# Nanobody mutations against a Rhodococcus TetR family regulator

The target was a putative TetR family transcriptional regulator from Rhodococcus.

Target sequence: MSSGEASILTAAKALFAERGYASTTIKDIAVAAGYSPALVMKIYGSKARLYSAAIPSAPPMDEDPNADATGNIGCQLVEKLVARRESDETDPWAMLAVHVHEAPDPDAARAEIKERYVHGIARRIGDTEPGLVRSQVVVSLLLGLATGMRTLELLGEDSLSSKDLIRRYGSLIQTVVDEIEPVSEHESDISGTVEE

Starting nanobody, numbered sequentially: EVQLVESGGGLVQPGGSLRLSCAASGRLSGVFLFGWFRQAPGKGRELVASILRRAGVQYYPDSVEGRFTISRDNAKRMVYLQMNSLRAEDTAVYYCAAIEYGGDLDNPAYWGQGTQVTVSS

All structures and binding changes were computed by a model assessing predicted interfaces, not measured.

## CDR1 and CDR2 around target Leu15 and Ala32

Step 1, Phe32Tyr+Leu52Ile, altered two binder residues lying against target Leu15. Phe32 also touched target Asp28 and Val31, and Leu52 touched target Ala32. Predicted affinity fell sharply, and no reliable pose emerged. Reshaping both neighbours together may have disturbed their shared packing. The starting design remained the template, the best design so far.

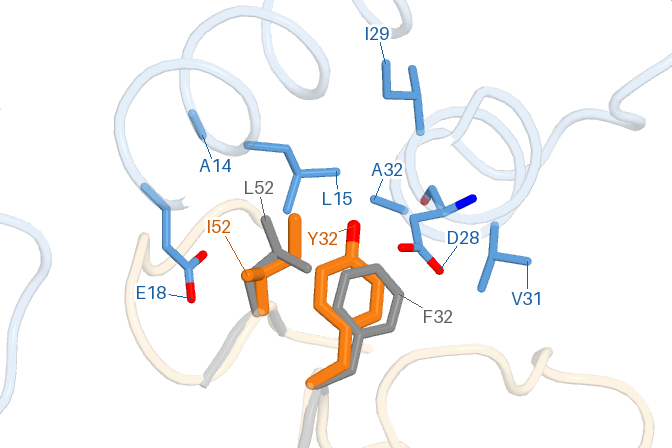
Phe32Tyr+Leu52Ile overlaid on the template's pose, with old side chains gray, new ones orange and target residues, including Leu15, Asp28 and Ala32, blue. The close-ups each come from a single predicted structure, whose polar contacts are dashed; the discussion ignores those that don't recur across predictions.

Step 2 introduced Phe32Leu+Gly102Ala+Gly103Val, replacing the same ring and two CDR3 glycines. The Gly102 backbone hydrogen-bonded to target Lys27 and Asp28, while Gly103 grazed target Lys27 and Val31. Predicted affinity fell steeply. The binder could not be placed confidently, perhaps because it had lost aromatic packing or loop flexibility.

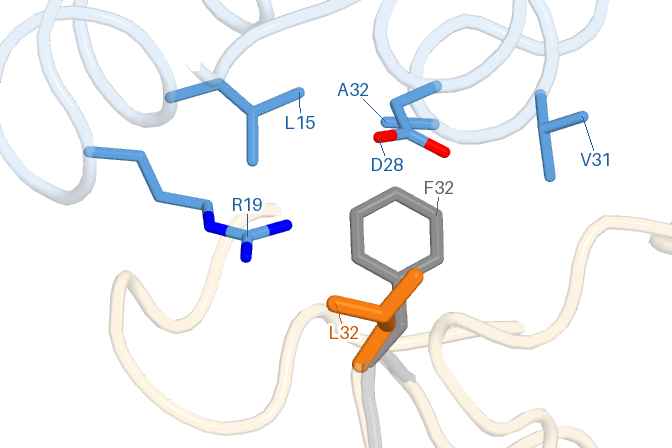
Phe32Leu overlaid on the template's pose near target Leu15, Asp28 and Val31.

In step 3, Ser50Asn+Tyr59Leu replaced a serine without a stable contact and a tyrosine resting on target Ala33 and Gly34. Predicted affinity rose, and this variant became the template. Asn50 hydrogen-bonded to the backbone of target Ala32, while Leu59 settled against target Ser7, Thr10, Ala11 and Ala32. The longer reach of the amide, the fit of leucine among small helical residues, or both may have helped.

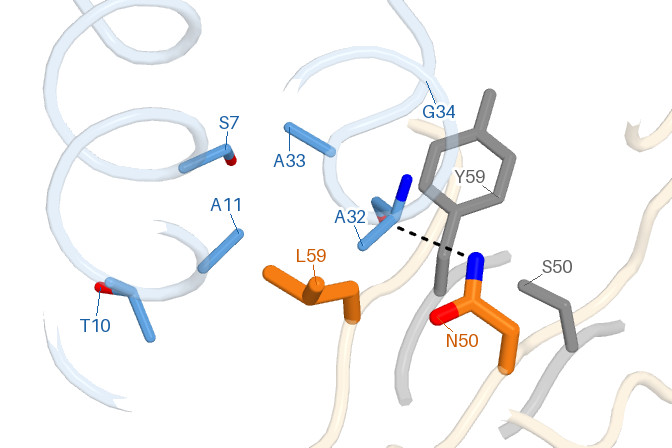
Ser50Asn+Tyr59Leu beside target Ser7, Thr10, Ala11 and Ala32.

Step 4, Arg53Tyr+Ala55Tyr, changed an arginine salt-bridged to target Asp88 and an alanine brushing target Ala14, Glu18 and Thr90. A large fall in predicted affinity followed, with no dependable pose. Losing the charge pair or crowding CDR2 with two rings could account for it.

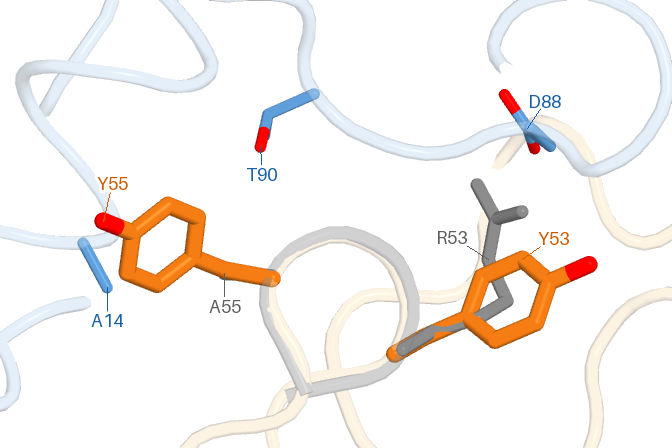
Arg53Tyr+Ala55Tyr overlaid on the template's pose near target Ala14, Asp88 and Thr90.

Step 5 tested Leu52Tyr+Tyr101Phe. Leu52 touched target Leu15, while Tyr101 hydrogen-bonded to target Glu18 and leaned on target Arg19. Predicted affinity fell markedly, and the pose was uncertain. Tyrosine may have been too bulky at position 52, although that mutation was not isolated.

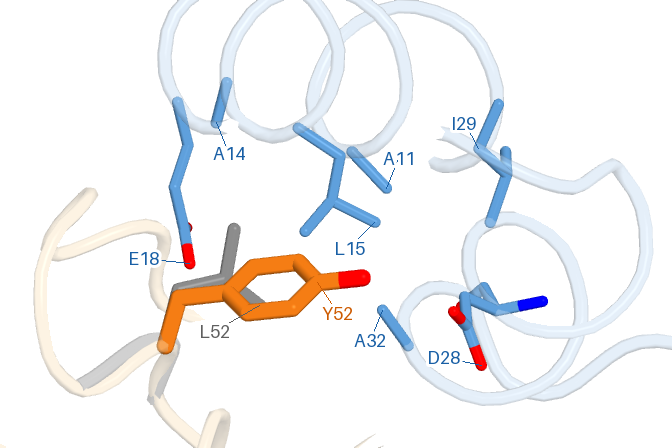
Leu52Tyr overlaid on the template's pose near target Ala14, Leu15 and Ala32.

Step 6, Leu33Val+Leu59Ala, shortened two leucines touching target Ala32, the second also reaching target Ser7, Thr10 and Ala11. Predicted affinity held about level, and the template was kept. Val33 only skimmed target Val31, Ala59 met target Ala33, and binder Tyr101 lost its contacts. Gains elsewhere, including a salt bridge from binder Arg54 to target Glu18, may have compensated.

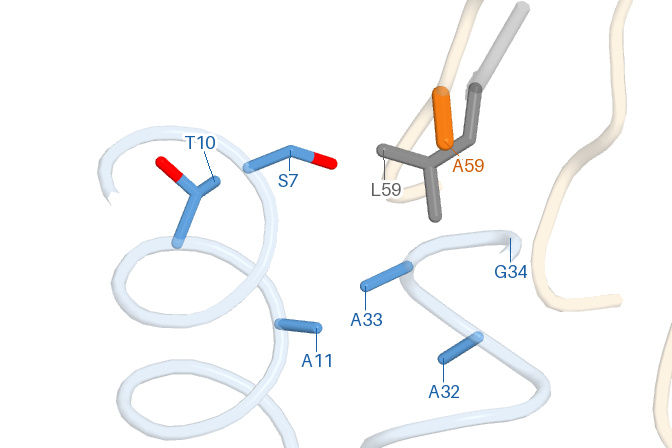
Leu59Ala beside target Thr10, Ala11, Ala32 and Ala33.

Step 7 combined Asn50Val+Leu59Arg+Tyr101Gly, at positions that respectively bonded to target Ala32, packed around target Ala11, and engaged target Glu18 and Arg19. Predicted affinity fell far below the template's, without a trustworthy pose. Plausible causes were the removal of hydrogen-bonding side chains and the placement of a charge on a largely nonpolar patch.

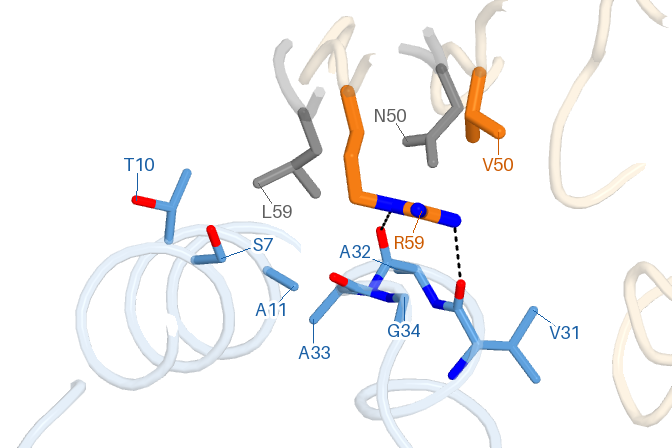
Asn50Val+Leu59Arg near target Thr10, Ala11, Val31 and Ala32.

In step 8, Leu33Met+Leu52Gly replaced leucines contacting target Ala32 and Leu15, respectively. Predicted affinity fell heavily, and the binding geometry was unresolved. Glycine may have left a hydrophobic gap, or the longer methionine may have fitted poorly.

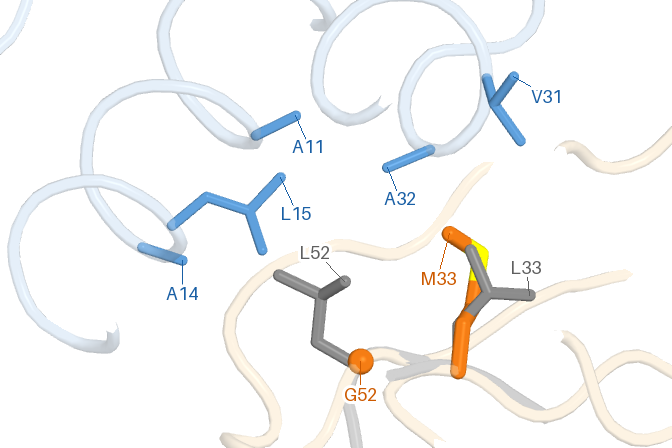
Leu33Met+Leu52Gly overlaid on the template's pose near target Leu15, Val31 and Ala32.

## CDR3 and neighbouring loops around target Glu18 and Val31

Step 9, Tyr101Phe+Leu105Tyr, changed the tyrosine at target Glu18 and Arg19 and a leucine on target Val31. Predicted affinity rose, making this the new template. Phe101 kept the Arg19 contact but lost the hydrogen bond. Tyr105 lay against target Val31 and bonded to its backbone, to which binder Asn50 also gained a bond. These additions suggested that Tyr105 contributed, though it was not tested alone.

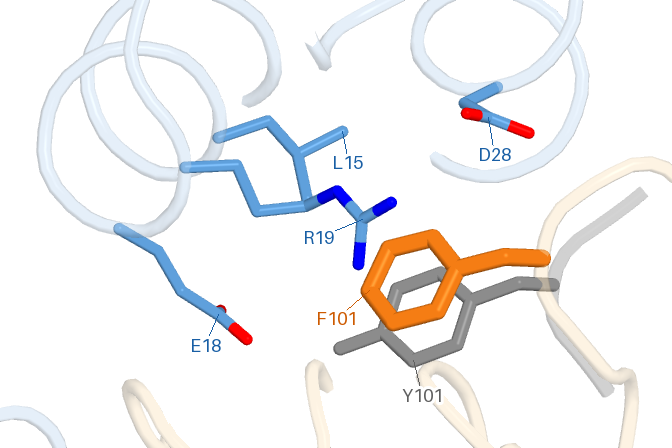
Tyr101Phe beside target Glu18 and Arg19.

Step 10 introduced Arg54Thr+Phe101Trp. Arg54 touched target Glu18 and Glu89, salt-bridged to target Asp88 and shared a backbone hydrogen bond with target Thr90, though it lay near the like-charged target Arg150. Phe101 rested on target Arg19. Predicted affinity fell sharply, leaving no credible pose. Threonine may have matched the acidic surroundings poorly, or tryptophan may have been too large.

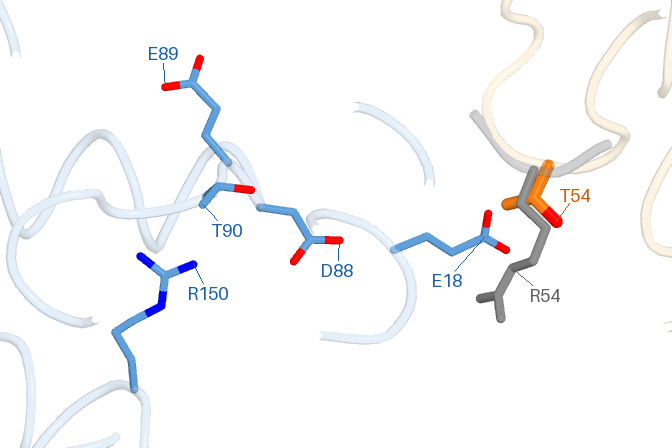
Arg54Thr near target Glu18, Asp88, Glu89 and Arg150.

Step 11, Leu52Ile+Phe101Tyr, varied the residues on target Leu15 and Arg19. Predicted affinity was essentially unchanged, so neither mutation was retained. Ile52 touched target Leu15 and Ala32, and Tyr101 regained its bond to target Glu18. That bond may have added little because it replaced bonds to water.

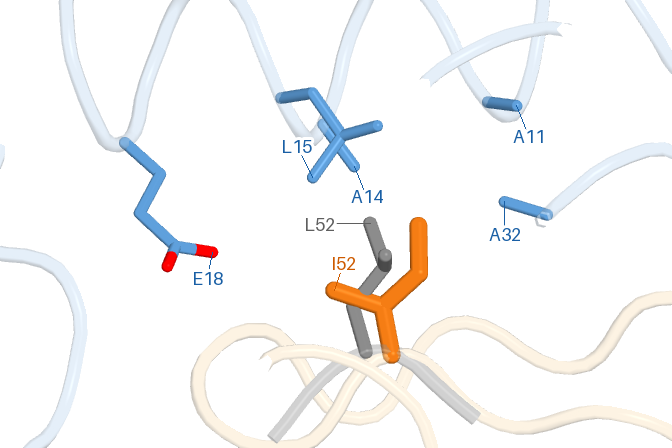
Leu52Ile beside target Leu15 and Ala32.

Step 12 combined Phe32Tyr+Phe101Tyr+Pro108Lys. Phe32 contacted target Leu15, Asp28 and Val31, Phe101 contacted target Arg19, and Pro108 had no lasting partner. Predicted affinity rose, and all three mutations entered the template. Tyr32 stayed on target Leu15 and Asp28 and bonded to the latter's backbone, Tyr101 bonded to target Glu18, and Lys108 made no stable contact. Binder Arg53 and Arg54 lost their salt bridges to target Asp88, but Arg54 also escaped target Arg150. The new backbone bond was a plausible, unproven source of the gain.

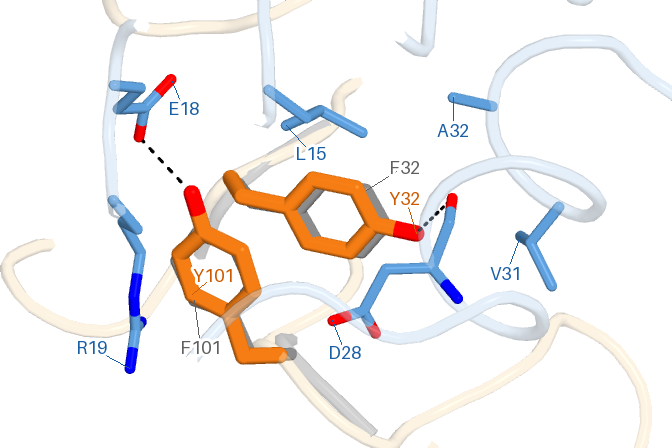
Phe32Tyr+Phe101Tyr beside target Leu15, Glu18, Arg19 and Asp28.

## Binder position 101 and target Arg19, Lys27 and Asp28

In step 13, Tyr101Phe+Gly103Leu removed the hydroxyl bonded to target Glu18 and enlarged a glycine that grazed target Lys27 and Val31. Predicted affinity scarcely moved, and the template stood. Phe101 contacted target Leu15, Arg19 and Asp28, while Leu103 found no steady partner. Broader ring packing may have offset lost hydrogen bonds, including that from binder Gly102 to target Lys27.

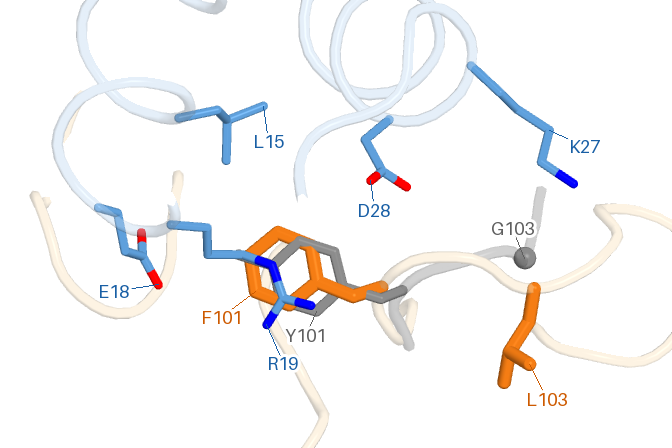
Tyr101Phe+Gly103Leu near target Glu18, Arg19, Lys27 and Asp28.

Step 14 tested Arg54Asp+Leu59Ile+Tyr101His. Arg54 and Tyr101 both contacted target Glu18, while Leu59 spanned target Ser7, Thr10, Ala11 and Ala32. Predicted affinity fell. Asp54 brought a negative charge beside target Glu18, and Ile59 traded target Ser7 and Thr10 for Ala33. Charge repulsion or altered packing may have outweighed the new bonds from His101 to target Arg19 and Asp28.

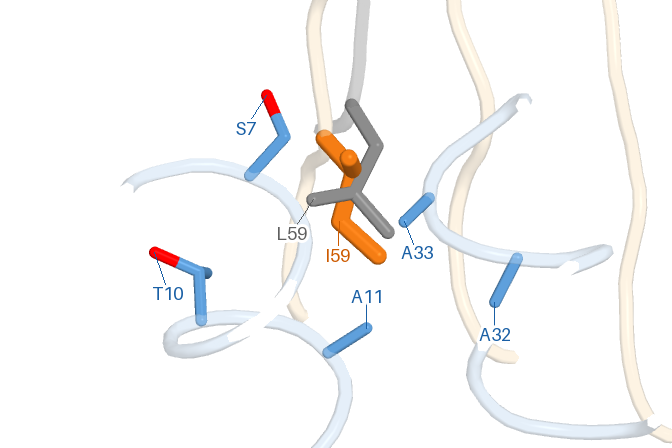
Leu59Ile beside target Ser7, Thr10, Ala11, Ala32 and Ala33.

Step 15, Tyr101Leu+Tyr105Arg, replaced the rings lying on target Arg19 and Val31. Predicted affinity fell by a wide margin. The pose shifted: Leu101 met target Leu15, Asp28 and Val31, the Arg105 backbone bonded to target Lys27, and binder Tyr32 left target Leu15 and Asp28 for Arg19. One or both rings probably helped hold the loops in register.

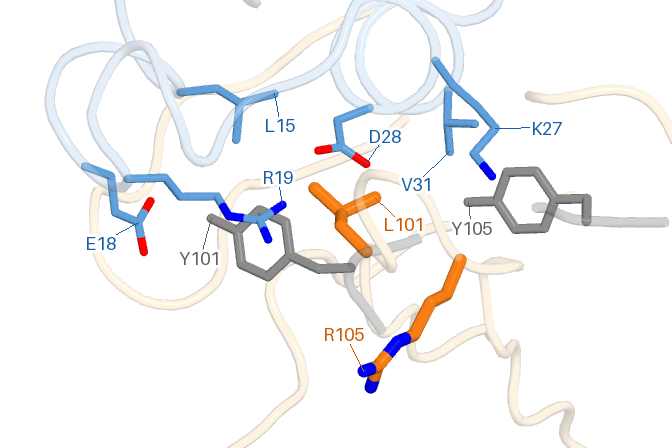
Tyr101Leu+Tyr105Arg near target Leu15, Arg19, Lys27 and Val31.

## The whole interface

The best design came from step 12 and carried Phe32Tyr+Ser50Asn+Tyr59Leu+Leu105Tyr+Pro108Lys. Its interface was confidently modelled, and predicted affinity had risen far above that of the start.

Final sequence: EVQLVESGGGLVQPGGSLRLSCAASGRLSGVYLFGWFRQAPGKGRELVANILRRAGVQLYPDSVEGRFTISRDNAKRMVYLQMNSLRAEDTAVYYCAAIEYGGDYDNKAYWGQGTQVTVSS

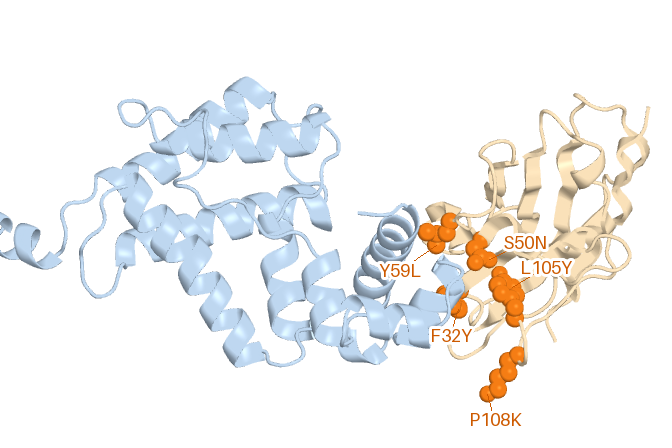
The final complex, with the target pale blue, the binder pale orange and side chains differing from the start as orange spheres.

The predictions favored packing against the target's helices, combined with hydrogen bonds to their backbone. Binder Tyr32 did both at target Asp28, Asn50 bonded to target Val31 and Ala32, and Tyr105 covered target Val31. Position 52 suited leucine or isoleucine against target Leu15, and position 101 suited tyrosine or phenylalanine against target Arg19. Binder Leu33 and Leu59 added nonpolar packing, although shortening them together was tolerated. Polar support came from binder Gly102 at target Lys27 and Asp28, binder Asp104 at target Lys27, and framework Asp62 at target Ser3 and Tyr35.

The predictions disfavored variants with tyrosine or glycine at binder position 52, tyrosines at 53 and 55, arginine at 59 or 105, a replacement for Arg54, or no six-membered ring on the scale of phenylalanine at 32 or 101. These cautions all came from combined mutations, and context mattered: Phe32Tyr and Leu52Ile were each accommodated in later designs, yet together they sharply lowered the predicted affinity of the starting nanobody.